Interviewer: How does a nanobody grip a site where greasy helical side chains lie among positively charged arginines and a lysine? Our target is a LysR family transcriptional regulator from Sinomonas, possibly a single domain of it.

Target: MSAEHWGTVGNMVHLSGIRAFVAVAKYGSTIDAAAELGFTQSAISRQVADFERYVGTNLFGRRQGGMRLNAAGRDVLPAAVEILRLADSIAARPAAQGLPAGLPKAQNLRQ

Starting nanobody: QVQLVESGGGLVQTGDSLRLSCAASGRTDSLLTVGWFRQAPGKERELVAAINRIFKETYYADFAKGRFTISRDNAKNMLYLRMSSLKPEDTAVYYCAAELNVGPRFREDDVDYWGQGTQVTVSS

Folding the sequences together gives this model.
């Protein structure tokens, strides 16, 4: 019942949470991920926790000296990376790049 | 649950090329980082090169850049290390290694699965 409302009622996934999760996976700790992304460690920890709440499970297991993906985290990581790739691709669309300089169009300026 | 088996080592001369292979079997879809380490007599085991499967990034130790190439054949579950311009300093046991995690910090302590090693000896 309530699971059908995850996308519409305050349980939306944020790109910041996905990006924090991927960075912690890649760099092995919230401290190193925070340094890489330019955030505080506490902000990264909260963003990861928010993403884990969205997924419905913890994505990291206990590990001496750091964080490592558990089985669920390993399952989720490829999708998380693809979401970020697609999101980044929106800003890099070639159609806007291919126009000569100085030709802003009214549709493109949607104010 | 994962086995890694190296092959292709041997005795070669300075300046020669050699290609190492690593066959992976078992539950290989969970191996997020794969690579090669080496250990020379009396030295610590050190990373040579690694491939991250998820981020599709390769990493090379400084001594390997320009001389060694790591590659994968996904259809055959094979990992390769092509070594060229070999030097006596490259003499070592070479190990295939895999990690259930990601990142270029593929340190010895992070490895989840090791191969048995293959000897490479480079004579002057």
């Amino acid at each position: 019942m309530s699971a059908e409302h995850w996308g519409t009622v305050g349980n939306m996934v944020h790109l910041s949470g996905i990006r924090a999760f991927v960075a912690v996976a890649k760099y092995g700790s919230t401290i190193d991920a925070a340094a890489e992304l330019g955030f505080t460690q506490s902000a990264i920890s909260r963003q990861v926790a928010d993403f884990e709440r969205y997924v419905g499970t913890n994505l990291f297991g206990r590990r001496q000296g750091g964080m490592r993906l558990n089985a669920a985290g390993r399952d989720v990581l490829p999708a998380a990376v693809e979401i970020l790739r697609l999101a980044d691709s929106i800003a890099a669309r070639p159609a806007a790049q291919g126009l000569p300089a100085g030709l802003p169009k009214a549709q493109n300026l949607r104010q | 649950q994962v086995q890694l088996v190296e092959s292709g080592g041997g005795l070669v001369q300075t300046g020669d090329s050699l290609r190492l292979s690593c066959a992976a079997s078992g539950r290989t879809d969970s191996l997020l980082t794969v690579g090669w380490f080496r250990q020379a007599p009396g030295k610590e085991r050190e990373l040579v090169a690694a491939i991250n499967r998820i981020f599709k990034e390769t990493y090379y130790a400084d001594f390997a850049k320009g001389r060694f190439t790591i590659s994968r054949d996904n259809a055959k579950n094979m990992l390769y290390l092509r070594m060229s311009s070999l030097k006596p300093e490259d003499t070592a046991v070479y190990y295939c290694a895999a990690e259930l995690n990601v990142g270029p910090r593929f340190r010895e302590d992070d490895v989840d699965y090791w191969g048995q090693g293959t000897q490479v000896t480079v004579s002057s």

Designer: It must cover the nonpolar surface while accommodating the charges. Every structure and binding outcome here is a prediction, with no measured affinity behind it. Nanobody numbering is sequential, and swaps are always in the nanobody.

Interviewer: What does p.Leu32Phe + p.Arg105Gln do?

Designer: It is predicted to bind better and becomes the current lead. In CDR1, Leu32 lies against the target's Arg74, while the larger Phe also reaches Leu77 and Pro78, plausibly burying more nonpolar surface. Position 105 in CDR3 makes no lasting contact either way. The binder's Asn101 also gains a hydrogen bond to the target's Leu69 backbone.

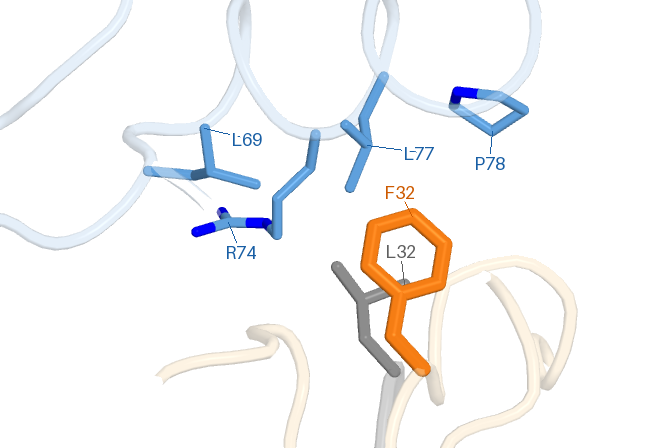
p.Leu32Phe beside target Arg74, Leu77 and Pro78, with the old side chain gray, the new orange and the target blue. Dashes in these pictures mark polar contacts in a single prediction; the text follows the consensus of the predictions, so the two can differ.

Interviewer: And p.Asn101Gln + p.Val102Pro, in CDR3?

Designer: This variant is superior by the score, so both swaps stay. Gln101 preserves Asn's packing on target Arg68 and Leu69, and the hydrogen bond. Pro102 adds Leu69 to Val's contacts with target Ala25 and Leu77. Its ring may also stiffen the loop, though neither swap is isolated.

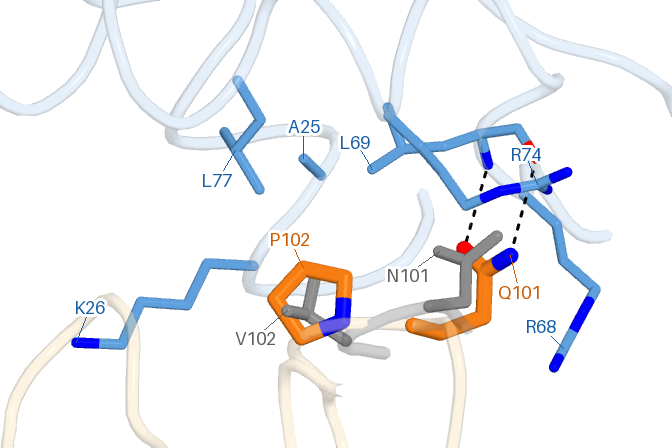
p.Asn101Gln + p.Val102Pro near target Ala25, Arg68, Leu69 and Leu77.

Interviewer: What about p.Pro102Asp + p.Gly103Arg?

Designer: Predicted binding is far worse, and the current lead stands. No reliable pose emerges, so I can only infer that Asp is ill-suited to Pro's nonpolar niche, or that Arg is unwelcome where Gly grazes the target's Ala25 and positively charged Lys26.

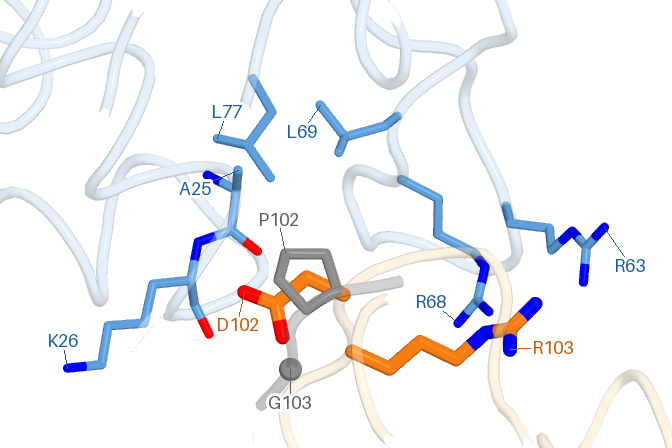
p.Pro102Asp + p.Gly103Arg laid onto the earlier pose, near target Ala25, Lys26, Leu69 and Leu77.

Interviewer: How does p.Glu99Gly + p.Gly103Gln fare?

Designer: It is predicted to boost binding and is carried forward. Gly99 gives up Glu's salt bridge to target Arg68. Gln103 extends Gly's light contact to target Gly28 and Met67, and the binder's Pro104 shifts from Tyr27 to Lys26. That salt bridge seems dispensable, but the contacts don't clearly explain the gain.

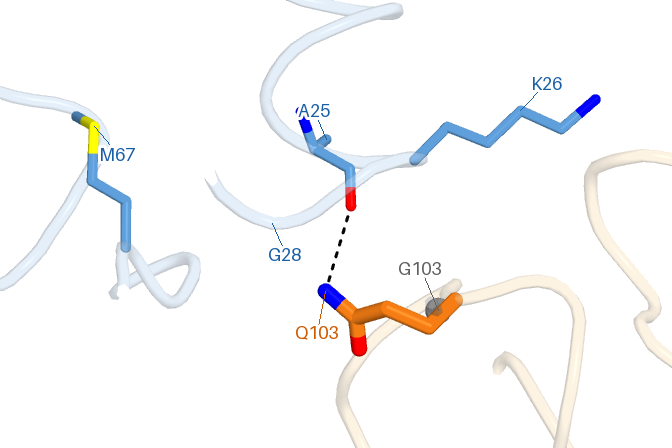
p.Gly103Gln near target Ala25, Lys26, Gly28 and Met67.

Interviewer: And p.Ser30Asn + p.Phe55Trp?

Designer: The score is essentially unchanged, so neither is kept. Asn30 rests on target Arg74 as Ser does. In CDR2, Trp55 covers the same target residues as Phe: Val22, Lys26 and Val81. The bigger ring finds no new partner, and the binder's Glu57 loses its salt bridge to Lys26.

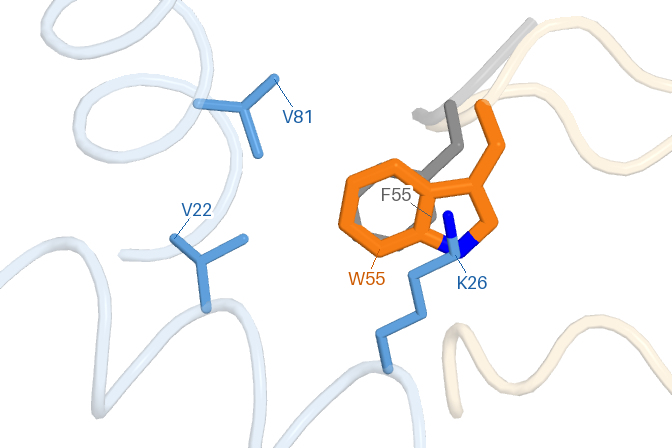
p.Phe55Trp beside target Val22, Lys26 and Val81.

Interviewer: What happens with p.Leu100Phe + p.Pro104Val?

Designer: The pair is predicted to bind better, giving a new current lead. Phe100 replaces Leu against target Arg74, offering it a flat aromatic face. Val104 keeps Lys26, adds Tyr27 and hydrogen-bonds backbone to backbone with Lys26, plausibly using the NH that proline lacks. The binder's Asp110 gains a salt bridge to target Arg63, although its Arg107 also approaches that positive charge and its Ser30 leaves Arg74.

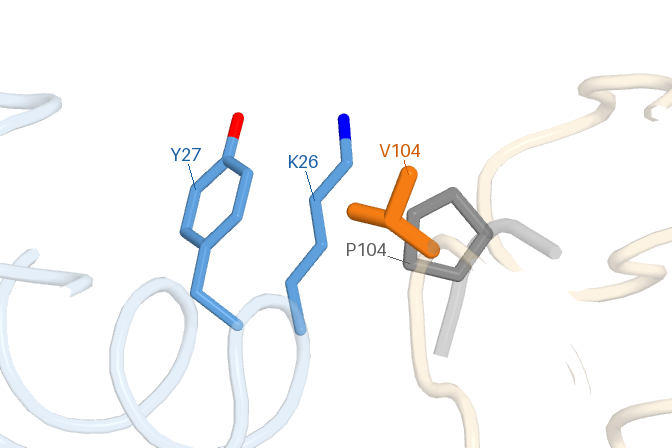
p.Pro104Val beside target Lys26 and Tyr27.

Interviewer: What of p.Phe32Tyr + p.Ile54His?

Designer: It is far inferior by the score and is dropped. Tyr32 retains Phe's contacts and adds a hydrogen bond to the target's Arg74 backbone. In CDR2, however, Ile54 sits against target Leu77, Pro78 and Val81, whereas the more polar His reaches only Pro78. Lost hydrophobic packing is a likely cost.

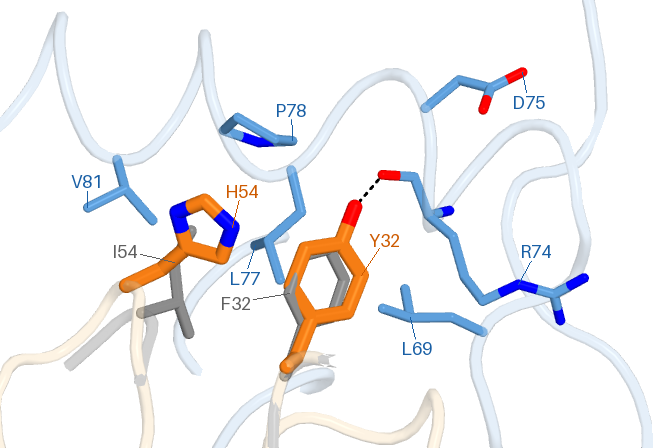
p.Phe32Tyr + p.Ile54His near target Arg74, Leu77, Pro78 and Val81.

Interviewer: And p.Thr58Ile + p.Gln105Arg?

Designer: Predicted binding is about level, and the current lead stays. Neither position holds onto the target, before or after. Since restoring Arg105 shows no evident cost, Phe32 probably accounts for the first variant's gain.

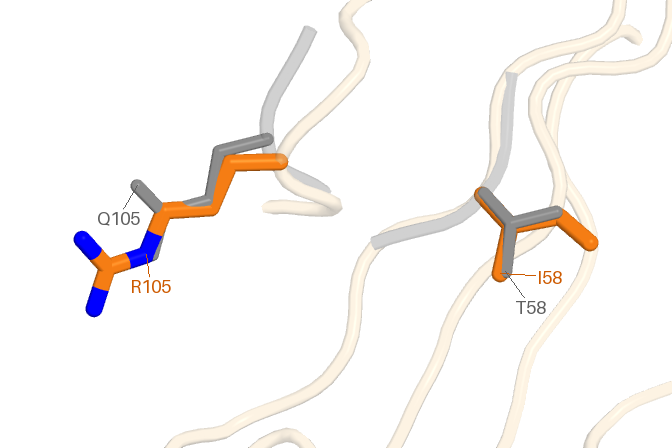
p.Thr58Ile + p.Gln105Arg, with no target residue near enough to draw.

Interviewer: How about p.Phe32Tyr + p.Pro102Trp?

Designer: This is predicted to diminish binding sharply, so it is set aside. Tyr32 again bonds to the target's Arg74 backbone but loses Leu77. Trp102 merely brushes Ala25 and Lys26, abandoning Leu69 and Leu77, and the binder's Val104 stops packing on Lys26. Trp looks too bulky for Pro's niche, though Tyr, present in both this setback and the one with His54, may share the blame.

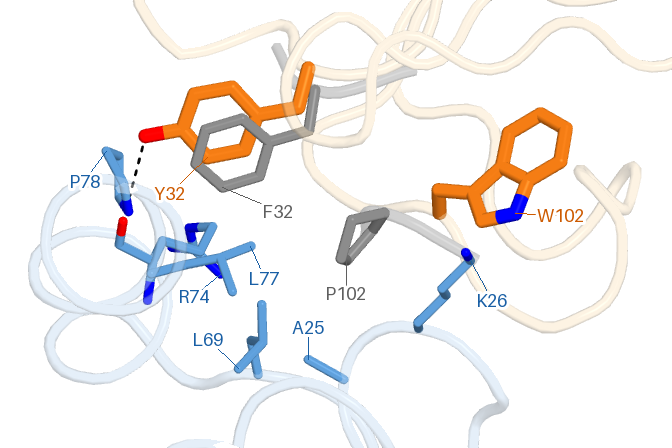
p.Phe32Tyr + p.Pro102Trp near target Ala25, Lys26, Arg74 and Leu77.

Interviewer: What does p.Ile54Phe + p.Phe55Gln give?

Designer: Much worse predicted binding, and neither swap survives. Phe54, like His, touches only target Pro78, suggesting that shape matters as well as greasiness. Gln55 hydrogen-bonds to Lys26 but gives up the ring's packing on Val22, Lys26 and Val81, apparently a poor trade.

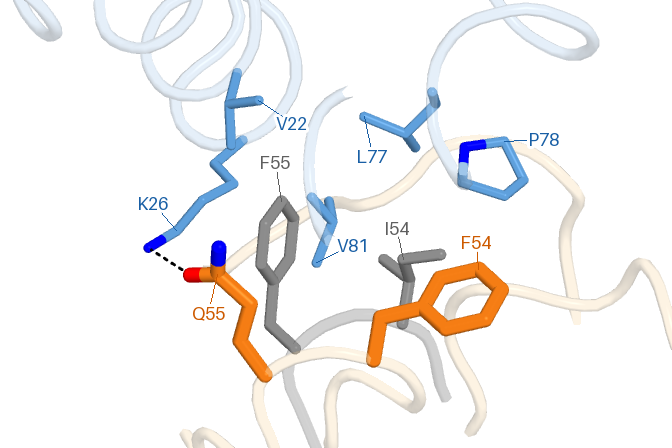
p.Ile54Phe + p.Phe55Gln near target Val22, Lys26, Pro78 and Val81.

Interviewer: And p.Ile54Val + p.Phe100Leu?

Designer: That variant is inferior by the score, and the current lead holds. Val54, a carbon shorter, keeps target Leu77 and Val81 but misses Pro78. Leu100 only skims Arg74, where Phe packs. Either loss could matter, and the binder's Arg107 moving away from target Arg63 does not compensate.

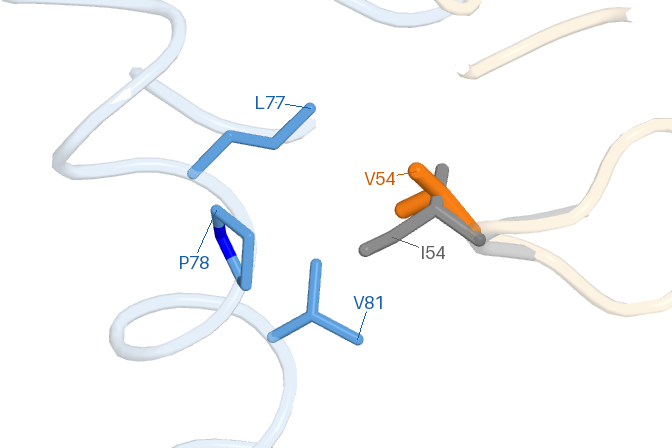
p.Ile54Val beside target Leu77, Pro78 and Val81.

Interviewer: What about p.Phe100Tyr + p.Gln101Asp?

Designer: It is predicted to bind worse and is not adopted. Tyr100 still lies on target Arg74. Asp101 keeps the backbone hydrogen bond and forms salt bridges with Arg63 and Arg68, but loses Gln's packing on Leu69. The binder's Ser30 and Phe32 pick up Arg74 and Leu69, respectively. The contacts leave the decline unexplained; perhaps stripping water from Asp costs more than its pairing returns.

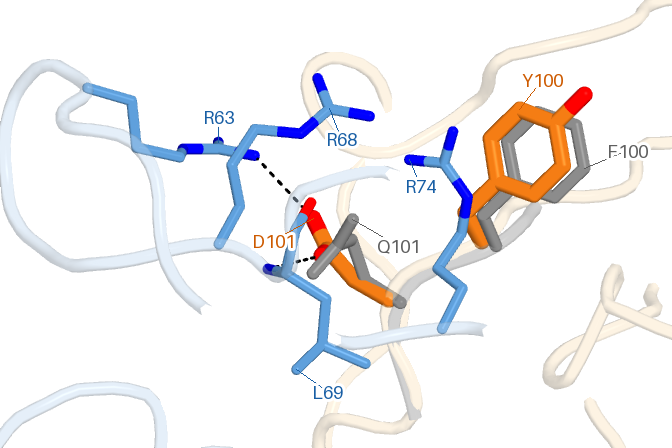
p.Phe100Tyr + p.Gln101Asp near target Arg63, Arg68, Leu69 and Arg74.

Interviewer: How does p.Phe55Asp + p.Gln101Met do?

Designer: By the score it is greatly inferior, so it is discarded. The pose is too uncertain to read. Asp removes the ring covering target Val22 and Val81, and Met lacks the polar group that presumably bonds to Leu69's backbone. Either could be responsible.

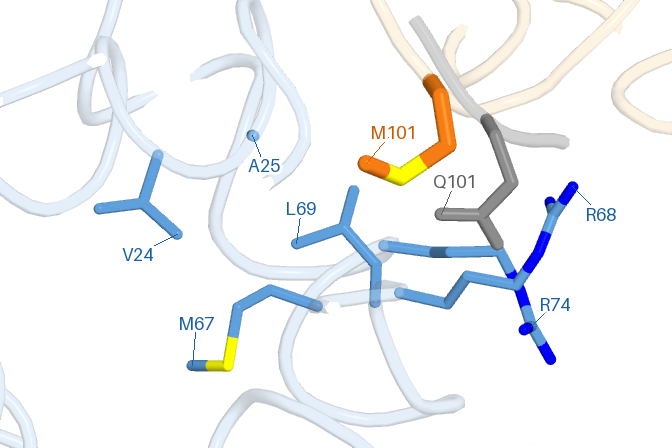
p.Gln101Met near target Met67, Arg68 and Leu69.

Interviewer: And p.Phe32Thr + p.Val104Asp?

Designer: Binding is predicted to be far worse, leaving the current lead in place. Small Thr32 loses Phe's hold on target Arg74, Leu77 and Pro78. Asp104 keeps its packing and backbone bond with Lys26 but loses Tyr27. Both swaps shed nonpolar contact, the probable cause.

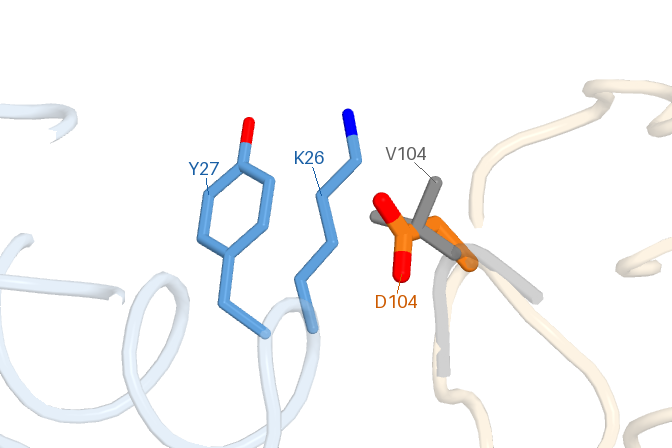
p.Val104Asp beside target Lys26 and Tyr27.

Interviewer: What comes of p.Arg107Leu + p.Asp112Phe, in CDR3?

Designer: There is little difference by the score, and neither is retained. Leu107 just grazes target Arg68, removing both Arg's like-charge approach to Arg63 and its hydrogen bond to the Gln64 backbone. Phe112 loses Asp's salt bridge to Arg68, while the binder's Asp110 trades its Arg63 bridge for packing on Arg68. Relieved repulsion may offset the lost bonds.

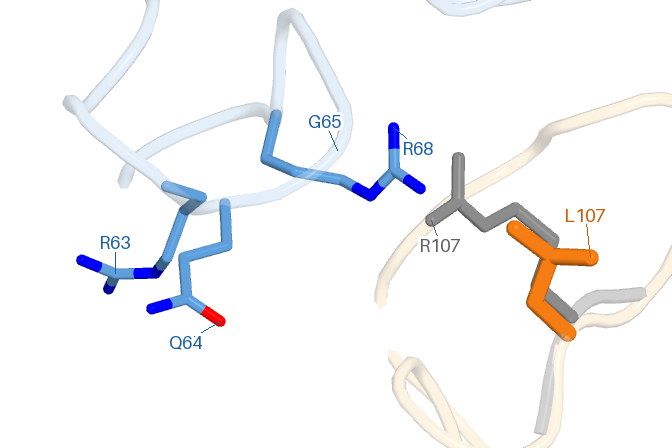
p.Arg107Leu near target Arg63, Gln64 and Arg68.

Interviewer: And p.Phe55Trp + p.Asp112His?

Designer: They are predicted to diminish binding and are left out. Trp55 again matches Phe's contacts. His112 forfeits the bridge to target Arg68, and the binder's Asp110 again trades its Arg63 bridge for packing on Arg68. This time Arg107 remains and moves near Arg68. That repulsion may explain why losing Asp112 appears costlier here.

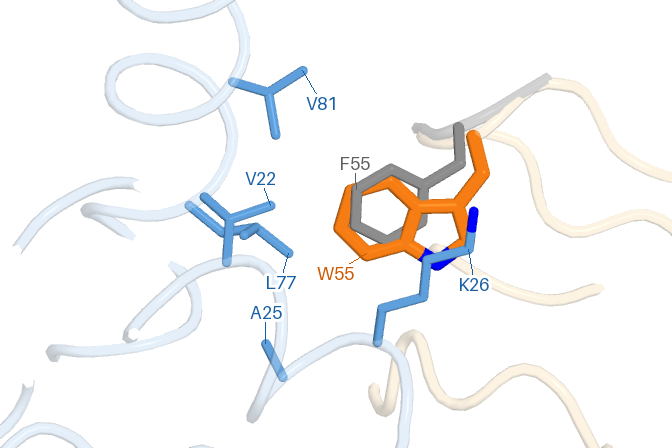
p.Phe55Trp near target Val22, Lys26 and Val81.

Interviewer: Which design is best overall?

Designer: The one carrying p.Leu32Phe + p.Glu99Gly + p.Leu100Phe + p.Asn101Gln + p.Val102Pro + p.Gly103Gln + p.Pro104Val + p.Arg105Gln. It is predicted to bind far better than the start, with a confidently modelled interface.

Final nanobody: QVQLVESGGGLVQTGDSLRLSCAASGRTDSLFTVGWFRQAPGKERELVAAINRIFKETYYADFAKGRFTISRDNAKNMLYLRMSSLKPEDTAVYYCAAGFQPQVQFREDDVDYWGQGTQVTVSS

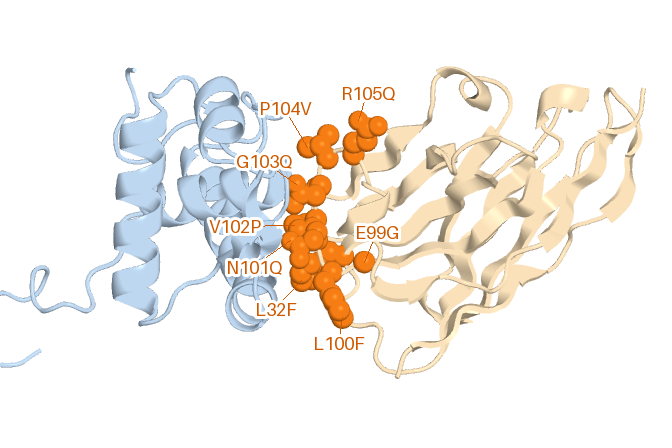
The whole final complex, target pale blue and binder pale orange, with changed side chains as orange spheres.

Interviewer: So what does this target want?

Designer: The predictions favor fitted nonpolar side chains over its helices: the binder's Phe32 on target Arg74, Leu77 and Pro78, Ile54 on Leu77, Pro78 and Val81, and an aromatic at 55 on Val22, Lys26 and Val81. In CDR3 they favor Phe100 against Arg74, compact Pro102 among Ala25, Leu69 and Leu77, and Val104 on Lys26 and Tyr27.

Hydrogen bonds to the target's backbone accompany that packing, from Gln101 to Leu69, Gln103 to Ala25 and Val104 to Lys26. The binder's Glu57, Asp110 and Asp112 pair with Lys26, Arg63 and Arg68, though those bridges seem more negotiable.

Since the swaps come in pairs, individual blame is tentative, but the predictions disfavor shrinking 32, flat rings at 54, bulk or charge at 102, and trading nonpolar packing for an extra hydrogen bond or salt bridge.